User: The target is a WH1 domain-containing protein from Spirurina: MLNASENEILYSLLGHDCISLAAGVVQLLRADPHNARVWTRAHVGVVSLVKDYPKRSYFLRLYEIFKNKFVWEQMLYKNFRVSSTATCPNLLTFEGDECMYGLNFSDREEAINFKAHLDKRFEQEQKTGRCN

The starting design is a 72-residue minibinder: MSAAEEALEEMKKALENSKSASPRERRALERIFRRIAKILNAPMPEPPSGLPERFARRRRRRRRRRRRRRSQ

This is the structural model for those sequences.
Amino acid sequence: MLNASENEILYSLLGHDCISLAAGVVQLLRADPHNARVWTRAHVGVVSLVKDYPKRSYFLRLYEIFKNKFVWEQMLYKNFRVSSTATCPNLLTFEGDECMYGLNFSDREEAINFKAHLDKRFEQEQKTGRCN
Amino acid sequence: MSAAEEALEEMKKALENSKSASPRERRALERIFRRIAKILNAPMPEPPSGLPERFARRRRRRRRRRRRRRSQ
Repeated sequence: MLNASENEILYSLLGHDCISLAAGVVQLLRADPHNARVWTRAHVGVVSLVKDYPKRSYFLRLYEIFKNKFVWEQMLYKNFRVSSTATCPNLLTFEGDECMYGLNFSDREEAINFKAHLDKRFEQEQKTGRCN
Repeated sequence: MSAAEEALEEMKKALENSKSASPRERRALERIFRRIAKILNAPMPEPPSGLPERFARRRRRRRRRRRRRRSQ
């Protein structure tokens, strides 16, 4: 888990109108479109589940902290969810805009917490659709 | 030199060249660096069995637009 001073660094990169709901240290993996049996490493850094108020959307944004920028983002489309397996509990996989991606977390606790926030959002989205 | 070793070396240089940082900030950056190094030195996980063929059908952006327009 990121401590308070590490989170302050992350928060400085988010901007004033964005909040981080969960974060962790990851490598971002891409499934090769020509060979689905191979991961390639796209980026490493701190991923955040960001609520972006100006864009009225949630994003996954990966920050290269040492370069003071984010280098990748994924908007959470309707019914967005991630998958995990018992054999790879630190790995969250999802269908992104360009390809299948994996977030491989440094800590199991971070992966569990990150997935819990994504699942909570998904469940809240389903309840809103049902209550109408 | 592997891609992982290159990434670590770039980050180490960025950390050393940082004009910043209070001692507190520097300790936080060093801790993040060590955690990234841990990931890059570990074996990558196995890919999920079979990529969904549905991946090639990513035309969802029109369905994800709001159907109702709120004029206000």

Where does it sit?

Advisor: Binder helix 1 covers target F66. Helix 2 runs from the target's S5, E6 and I9 to its strand residues V25, V26, Q27 and V44. A proline-rich loop crosses target W39, and helix 3 reaches target E95 and M100. None of these binders has been made or tested; structures and binding effects alike are predictions. Each trial starts from the baseline, the best design so far, which only an improvement replaces.

User: Which direction does affinity move with I39L/P45I?

Advisor: Nowhere much, by prediction. In helix 2, leucine keeps isoleucine's contacts with target V25, V26 and S106 but drops Q27. In the loop, I45 meets target L29, L91 and N104, as proline does. Both sites stay nonpolar.

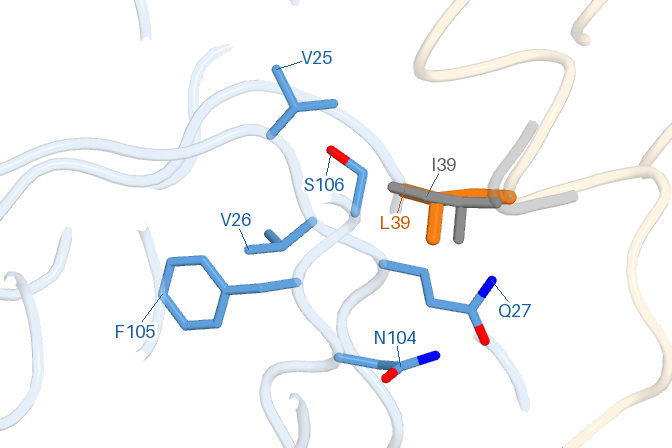
I39L, with the old side chain gray, the new one orange, and target residues including V25, V26, Q27 and S106 blue. The close-ups each come from a single predicted structure, whose polar contacts are dashed; the text counts only contacts that most of the models share.

User: If I39S/L51Y were made, would binding suffer?

Advisor: No, it is predicted to hold steady. Serine gives up I39's packing for a backbone hydrogen bond with target Q27. In helix 3, Y51 keeps target A36 and M100, adds A31 and P33, and hydrogen-bonds to the target backbone. Gain may offset loss.

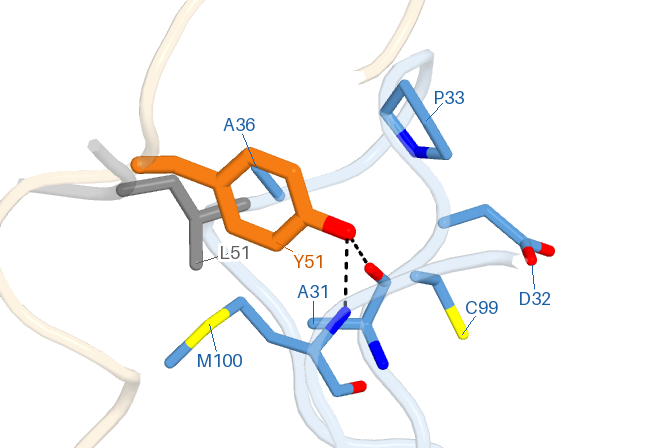
L51Y with target A31, P33, A36 and M100.

User: Rate R60V as a modification to binding.

Advisor: Neutral, the predictions suggest. Neither arginine nor valine at this helix 3 position makes lasting contact with the target.

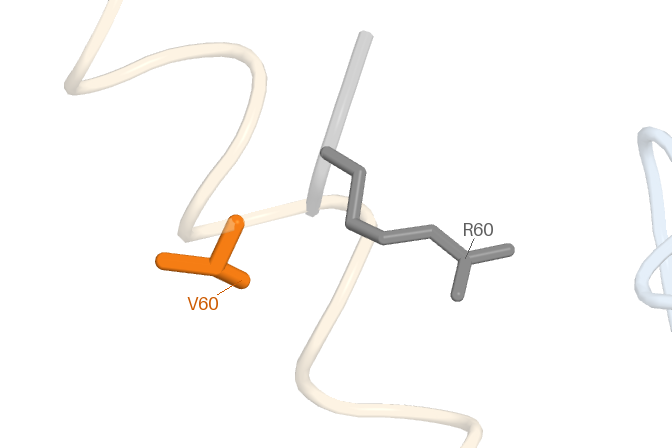
R60V, with the old binder laid onto the new pose and no target residue close enough to draw.

User: Which way does affinity go with P48L/L51M?

Advisor: It is expected to stay put. Leucine takes over the loop proline's contact with target W39, while M51 keeps target A36 but loses M100. Binder E46 gains a backbone hydrogen bond to target W39, possibly compensating.

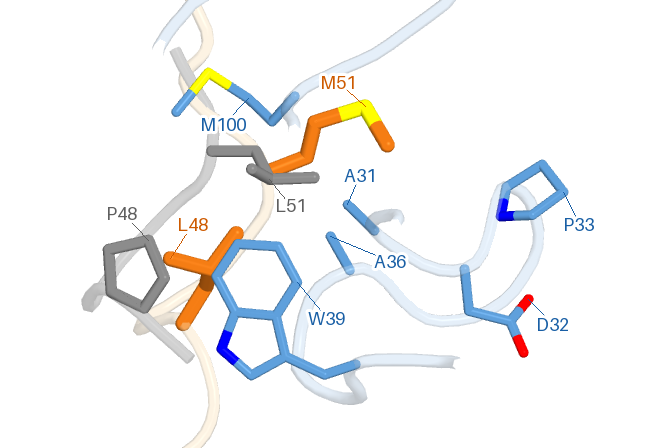
P48L/L51M with target A36, W39 and M100.

User: Would binding suffer with M44F?

Advisor: No, modelled binding holds. The larger ring extends this loop residue's reach from target W39 and R41 to Q27, L29 and T40 as well. Elsewhere, binder R58 loses its salt bridge to target E95.

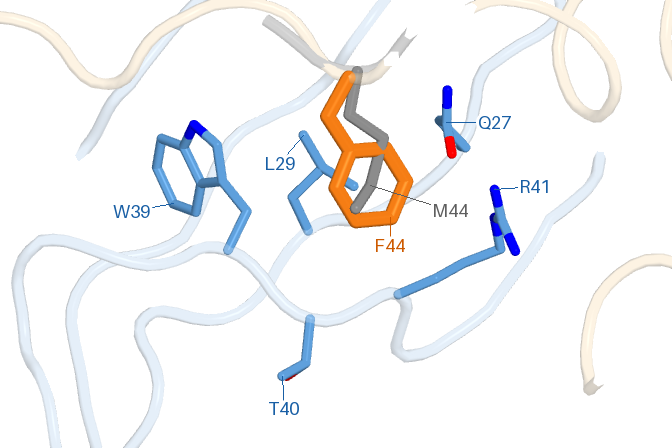
M44F with target Q27, L29, W39, T40 and R41.

User: How does R60Y rate?

Advisor: Most likely neutral, as computed. Tyrosine, like arginine and valine here, finds no stable partner on the target.

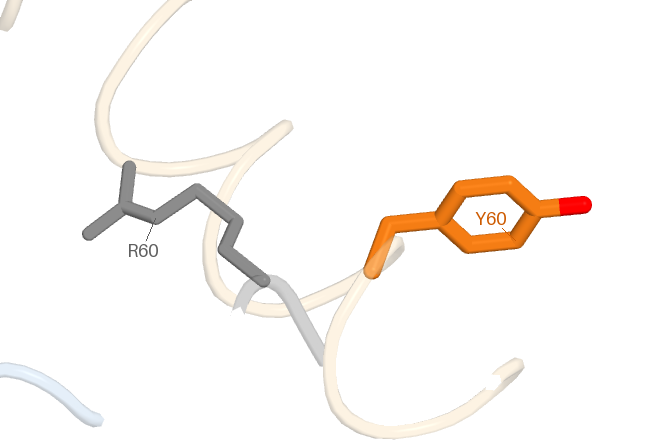
R60Y, with the old binder overlaid on the new pose and no target residue in drawing range.

User: Where does affinity move with K38L/L51A?

Advisor: Predicted affinity stays about level. Position 38, in helix 2, has no persistent contact either way. Alanine gives up L51's packing against target A36 and M100, only grazing the latter. Binder F55 picks up that methionine, perhaps covering the loss.

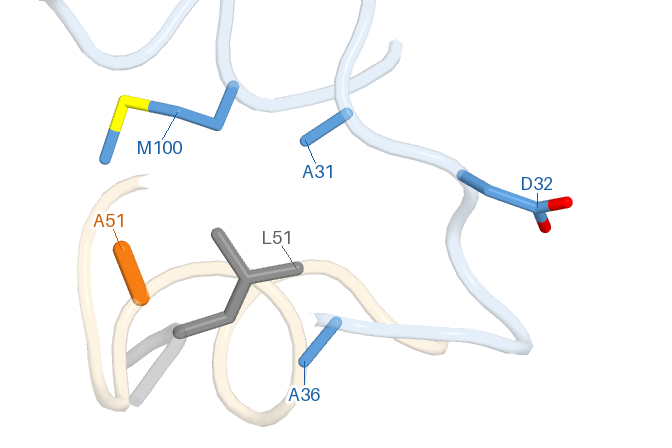
L51A with target A31, D32, A36 and M100.

User: If R31L/I39M were made, would binding suffer?

Advisor: Yes, it is predicted to suffer. R31, in helix 2, forms a salt bridge with target E6, whereas leucine only brushes target N3 and E6. M39 keeps target V26, Q27 and S106 but loses V25. The missing charge pair is a plausible cause, though neither swap is isolated.

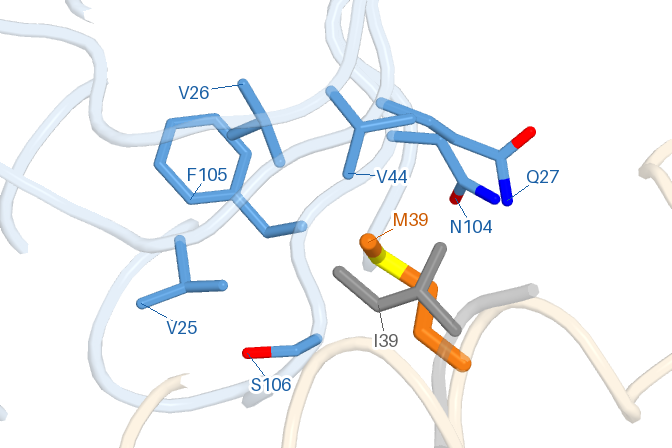
I39M with target V25, V26, Q27 and S106.

User: Rate F55I for binding.

Advisor: Neutral, by prediction. This helix 3 residue trades target C99 for neighbouring M100, apparently one nonpolar contact for a comparable one.

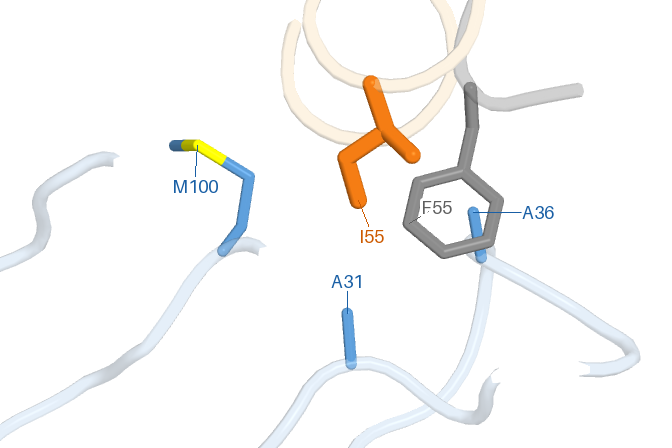
F55I with target A31, A36 and M100, the old binder laid onto the new pose.

User: Which direction does affinity take with R24M/E46D?

Advisor: Neither, in the model. M24, in helix 2, still lies against target S5 but cannot keep arginine's salt bridge to target E8. In the loop, E46 skims target W39 and L91, while D46 makes a backbone hydrogen bond with that tryptophan. The effects may cancel.

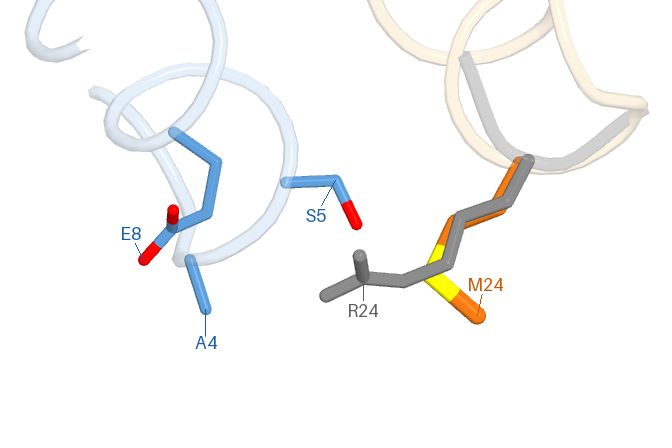
R24M with target A4, S5 and E8.

User: Would F33Y/R58F hurt binding?

Advisor: No, predicted binding actually improves, and this becomes the baseline. In helix 2, Y33 only grazes target F66, which F33 rests against. In helix 3, F58 gives up arginine's salt bridge to target E95 and just brushes G96. These thinner contacts don't explain the gain. It may come from resettling elsewhere: binder P45 gains a backbone hydrogen bond to target W39, and binder F55 meets target M100. Neither swap can be credited alone.

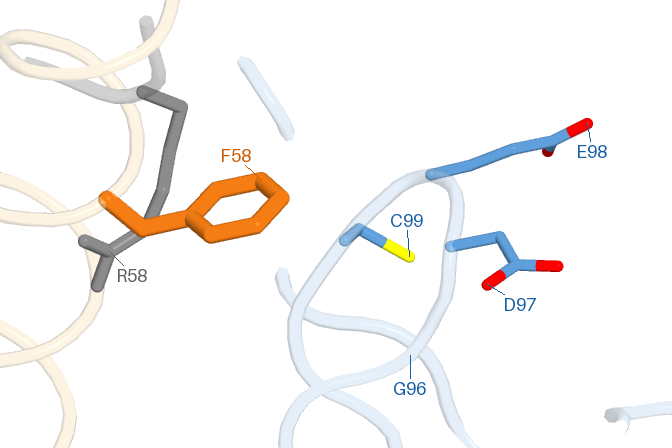
R58F with target G96, D97, E98 and C99, the old binder laid onto the new pose.

User: Rate I39L on that baseline.

Advisor: Beneficial, the predictions say, and it is carried forward. Leucine keeps target V26 and S106 and exchanges polar Q27 for nonpolar V25, which may suit it better. The neutral I39L/P45I trial has both a second swap and a different baseline, so the benefit seems to depend on context.

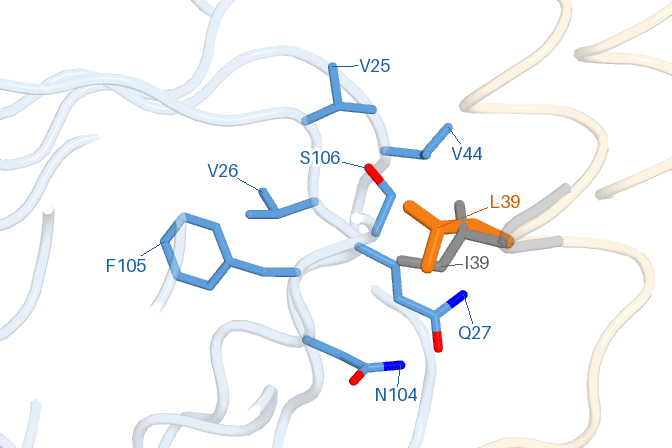
I39L with target V25, V26, Q27 and S106.

User: Which way does affinity move with L40R/F55Y?

Advisor: Sharply downward, by prediction. L40, in helix 2, lies against target R41 and V44; arginine keeps only V44 and may be repelled by the target's R41. Y55 keeps target C99 and M100 but shifts from E95 and E98 to P33 and A36. Either swap could be responsible.

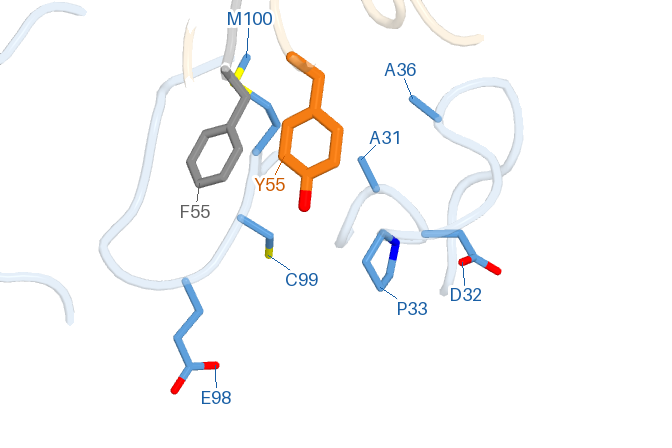
F55Y with target P33, A36, C99 and M100.

User: If R62F/R69G were made, would binding suffer?

Advisor: No, it is expected to hold steady. Late in helix 3, R62 only skims target Y77 and D97, and phenylalanine skims just D97. Position 69 has no lasting contact before or after, so little seems at stake.

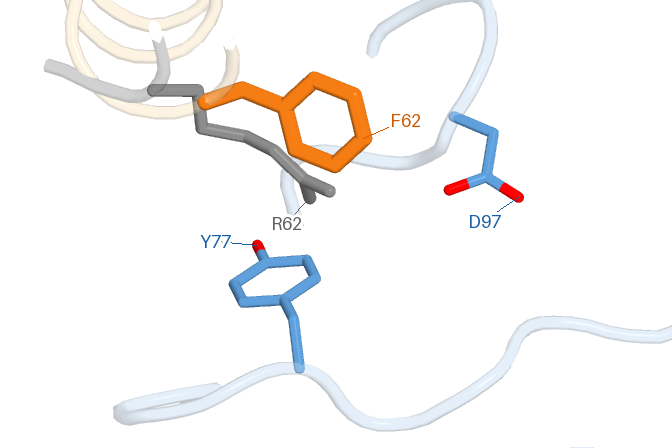
R62F with target Y77 and D97.

User: How would you rate I36Q?

Advisor: Neutral, as modelled. Glutamine rests against target V44 as this helix 2 isoleucine does, perhaps using the nonpolar stem of its side chain.

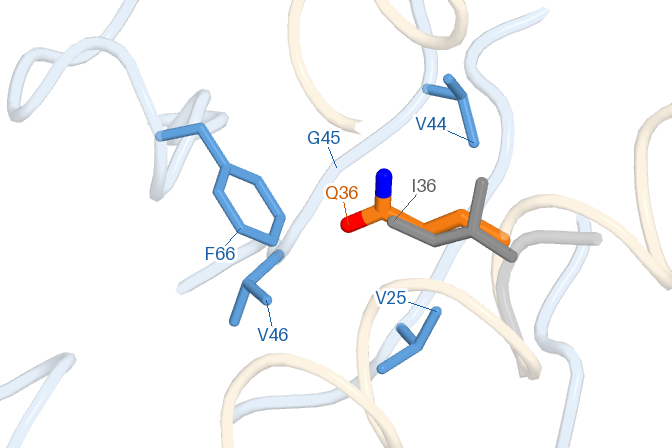
I36Q with target V25, V44 and F66.

User: Where does affinity go with F55G/R69H?

Advisor: Downward, in the predictions. F55 spreads across target E95, E98, C99 and M100, while glycine hardly reaches E95 and also tends to destabilize helices. Position 69 still has no regular partner, so losing the ring is the likelier cause.

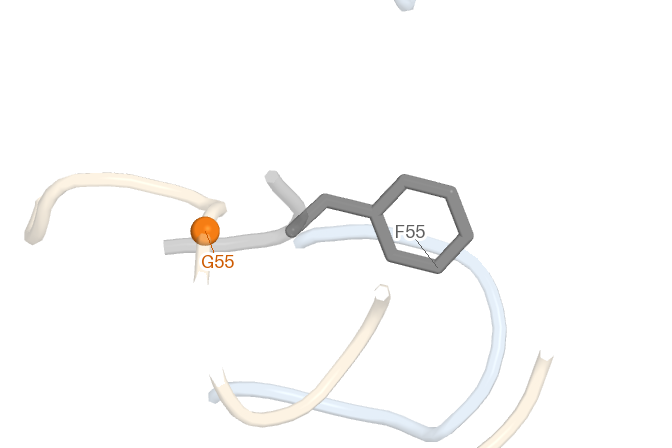
F55G, with the old binder laid onto the new pose and no target residue near enough to draw.

User: Would binding suffer with L51T/R54A?

Advisor: Yes, computed binding weakens. L51 nestles against target W39 and M100. R54 hydrogen-bonds to target T93, pairs with E95 and touches M100. Neither shorter replacement holds on to the target, which probably loosens helix 3, though the two losses cannot be separated.

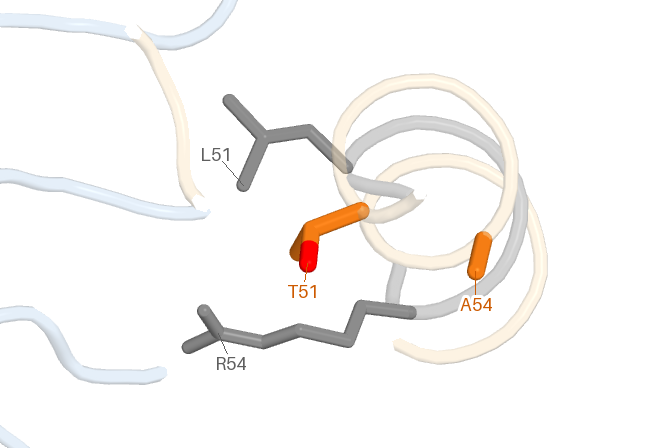
L51T/R54A, with the old binder overlaid on the new pose and no target residue in drawing range.

User: Rate A28R/M44E as a modification.

Advisor: Very harmful, by prediction. Small A28, in helix 2, fits against target S5 and E6. Arginine loses E6 and pairs with target E8, apparently displacing binder R24. E44 forms a salt bridge with target R41 but gives up methionine's packing against target L29 and R41. The new charge pairs seem a poor substitute for close fit.

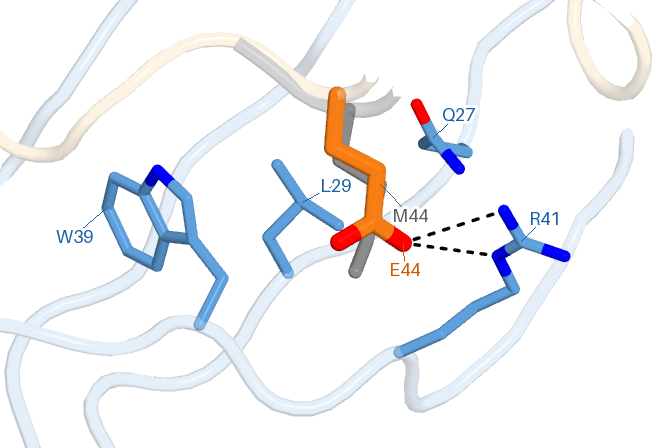
M44E with target Q27, L29, W39 and R41.

User: Which direction does affinity move with M11F?

Advisor: Downward, as modelled. Phenylalanine keeps this helix 1 position's contact with target F66, but binder L15 and L29 both lose theirs. The rigid ring probably crowds a cluster that flexible methionine fits.

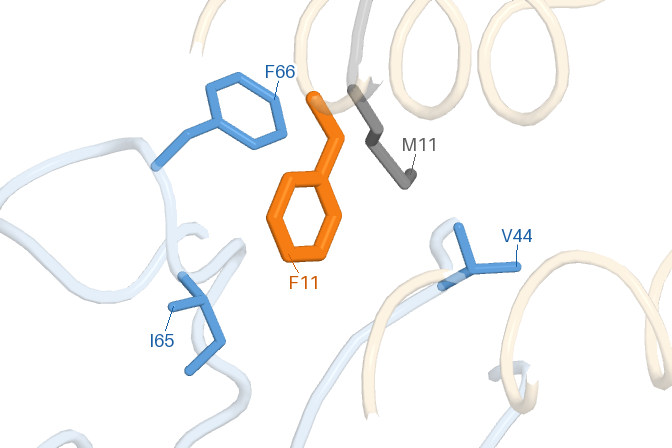
M11F with target V44, I65 and F66.

User: Which design is best overall?

Advisor: The one carrying F33Y/I39L/R58F, which has a confidently modelled interface and is predicted to bind better than the start: MSAAEEALEEMKKALENSKSASPRERRALERIYRRIAKLLNAPMPEPPSGLPERFARFRRRRRRRRRRRRSQ

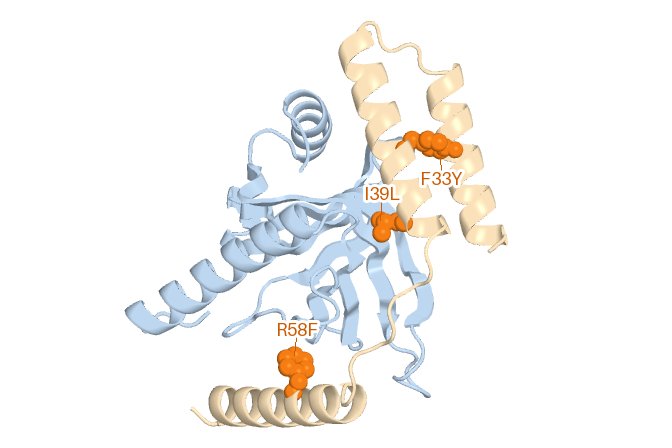
The final complex, with the target pale blue, the binder pale orange, and side chains that differ from the start as orange spheres.

User: What does this target want from a binder?

Advisor: The predictions favor snug nonpolar packing flanked by charge pairs. Binder M11, A14, L15 and L29 surround target F66. Helix 2 offers small A28 to target S5 and E6, and leucines 39 and 40 to the target's strands, while binder R24, R31 and R35 pair with target E8, E6 and E110.

In the loop, they favor a nonpolar residue at 44, with prolines lying across target W39 and L91. In helix 3, they favor L51 and a bulky nonpolar residue at 55 near target M100, with R54 reaching target T93 and E95. Binder Y33 and F58 are favored as a pair, for unclear reasons. Binder positions 38, 60, 62 and 69 appear to contribute little, and 36 accepts glutamine.

The predictions disfavor phenylalanine at binder position 11. Judging from paired swaps only, they also caution against adding charge at 28, 40 or 44, removing the arginine at 31 or 54, and putting glycine at 55.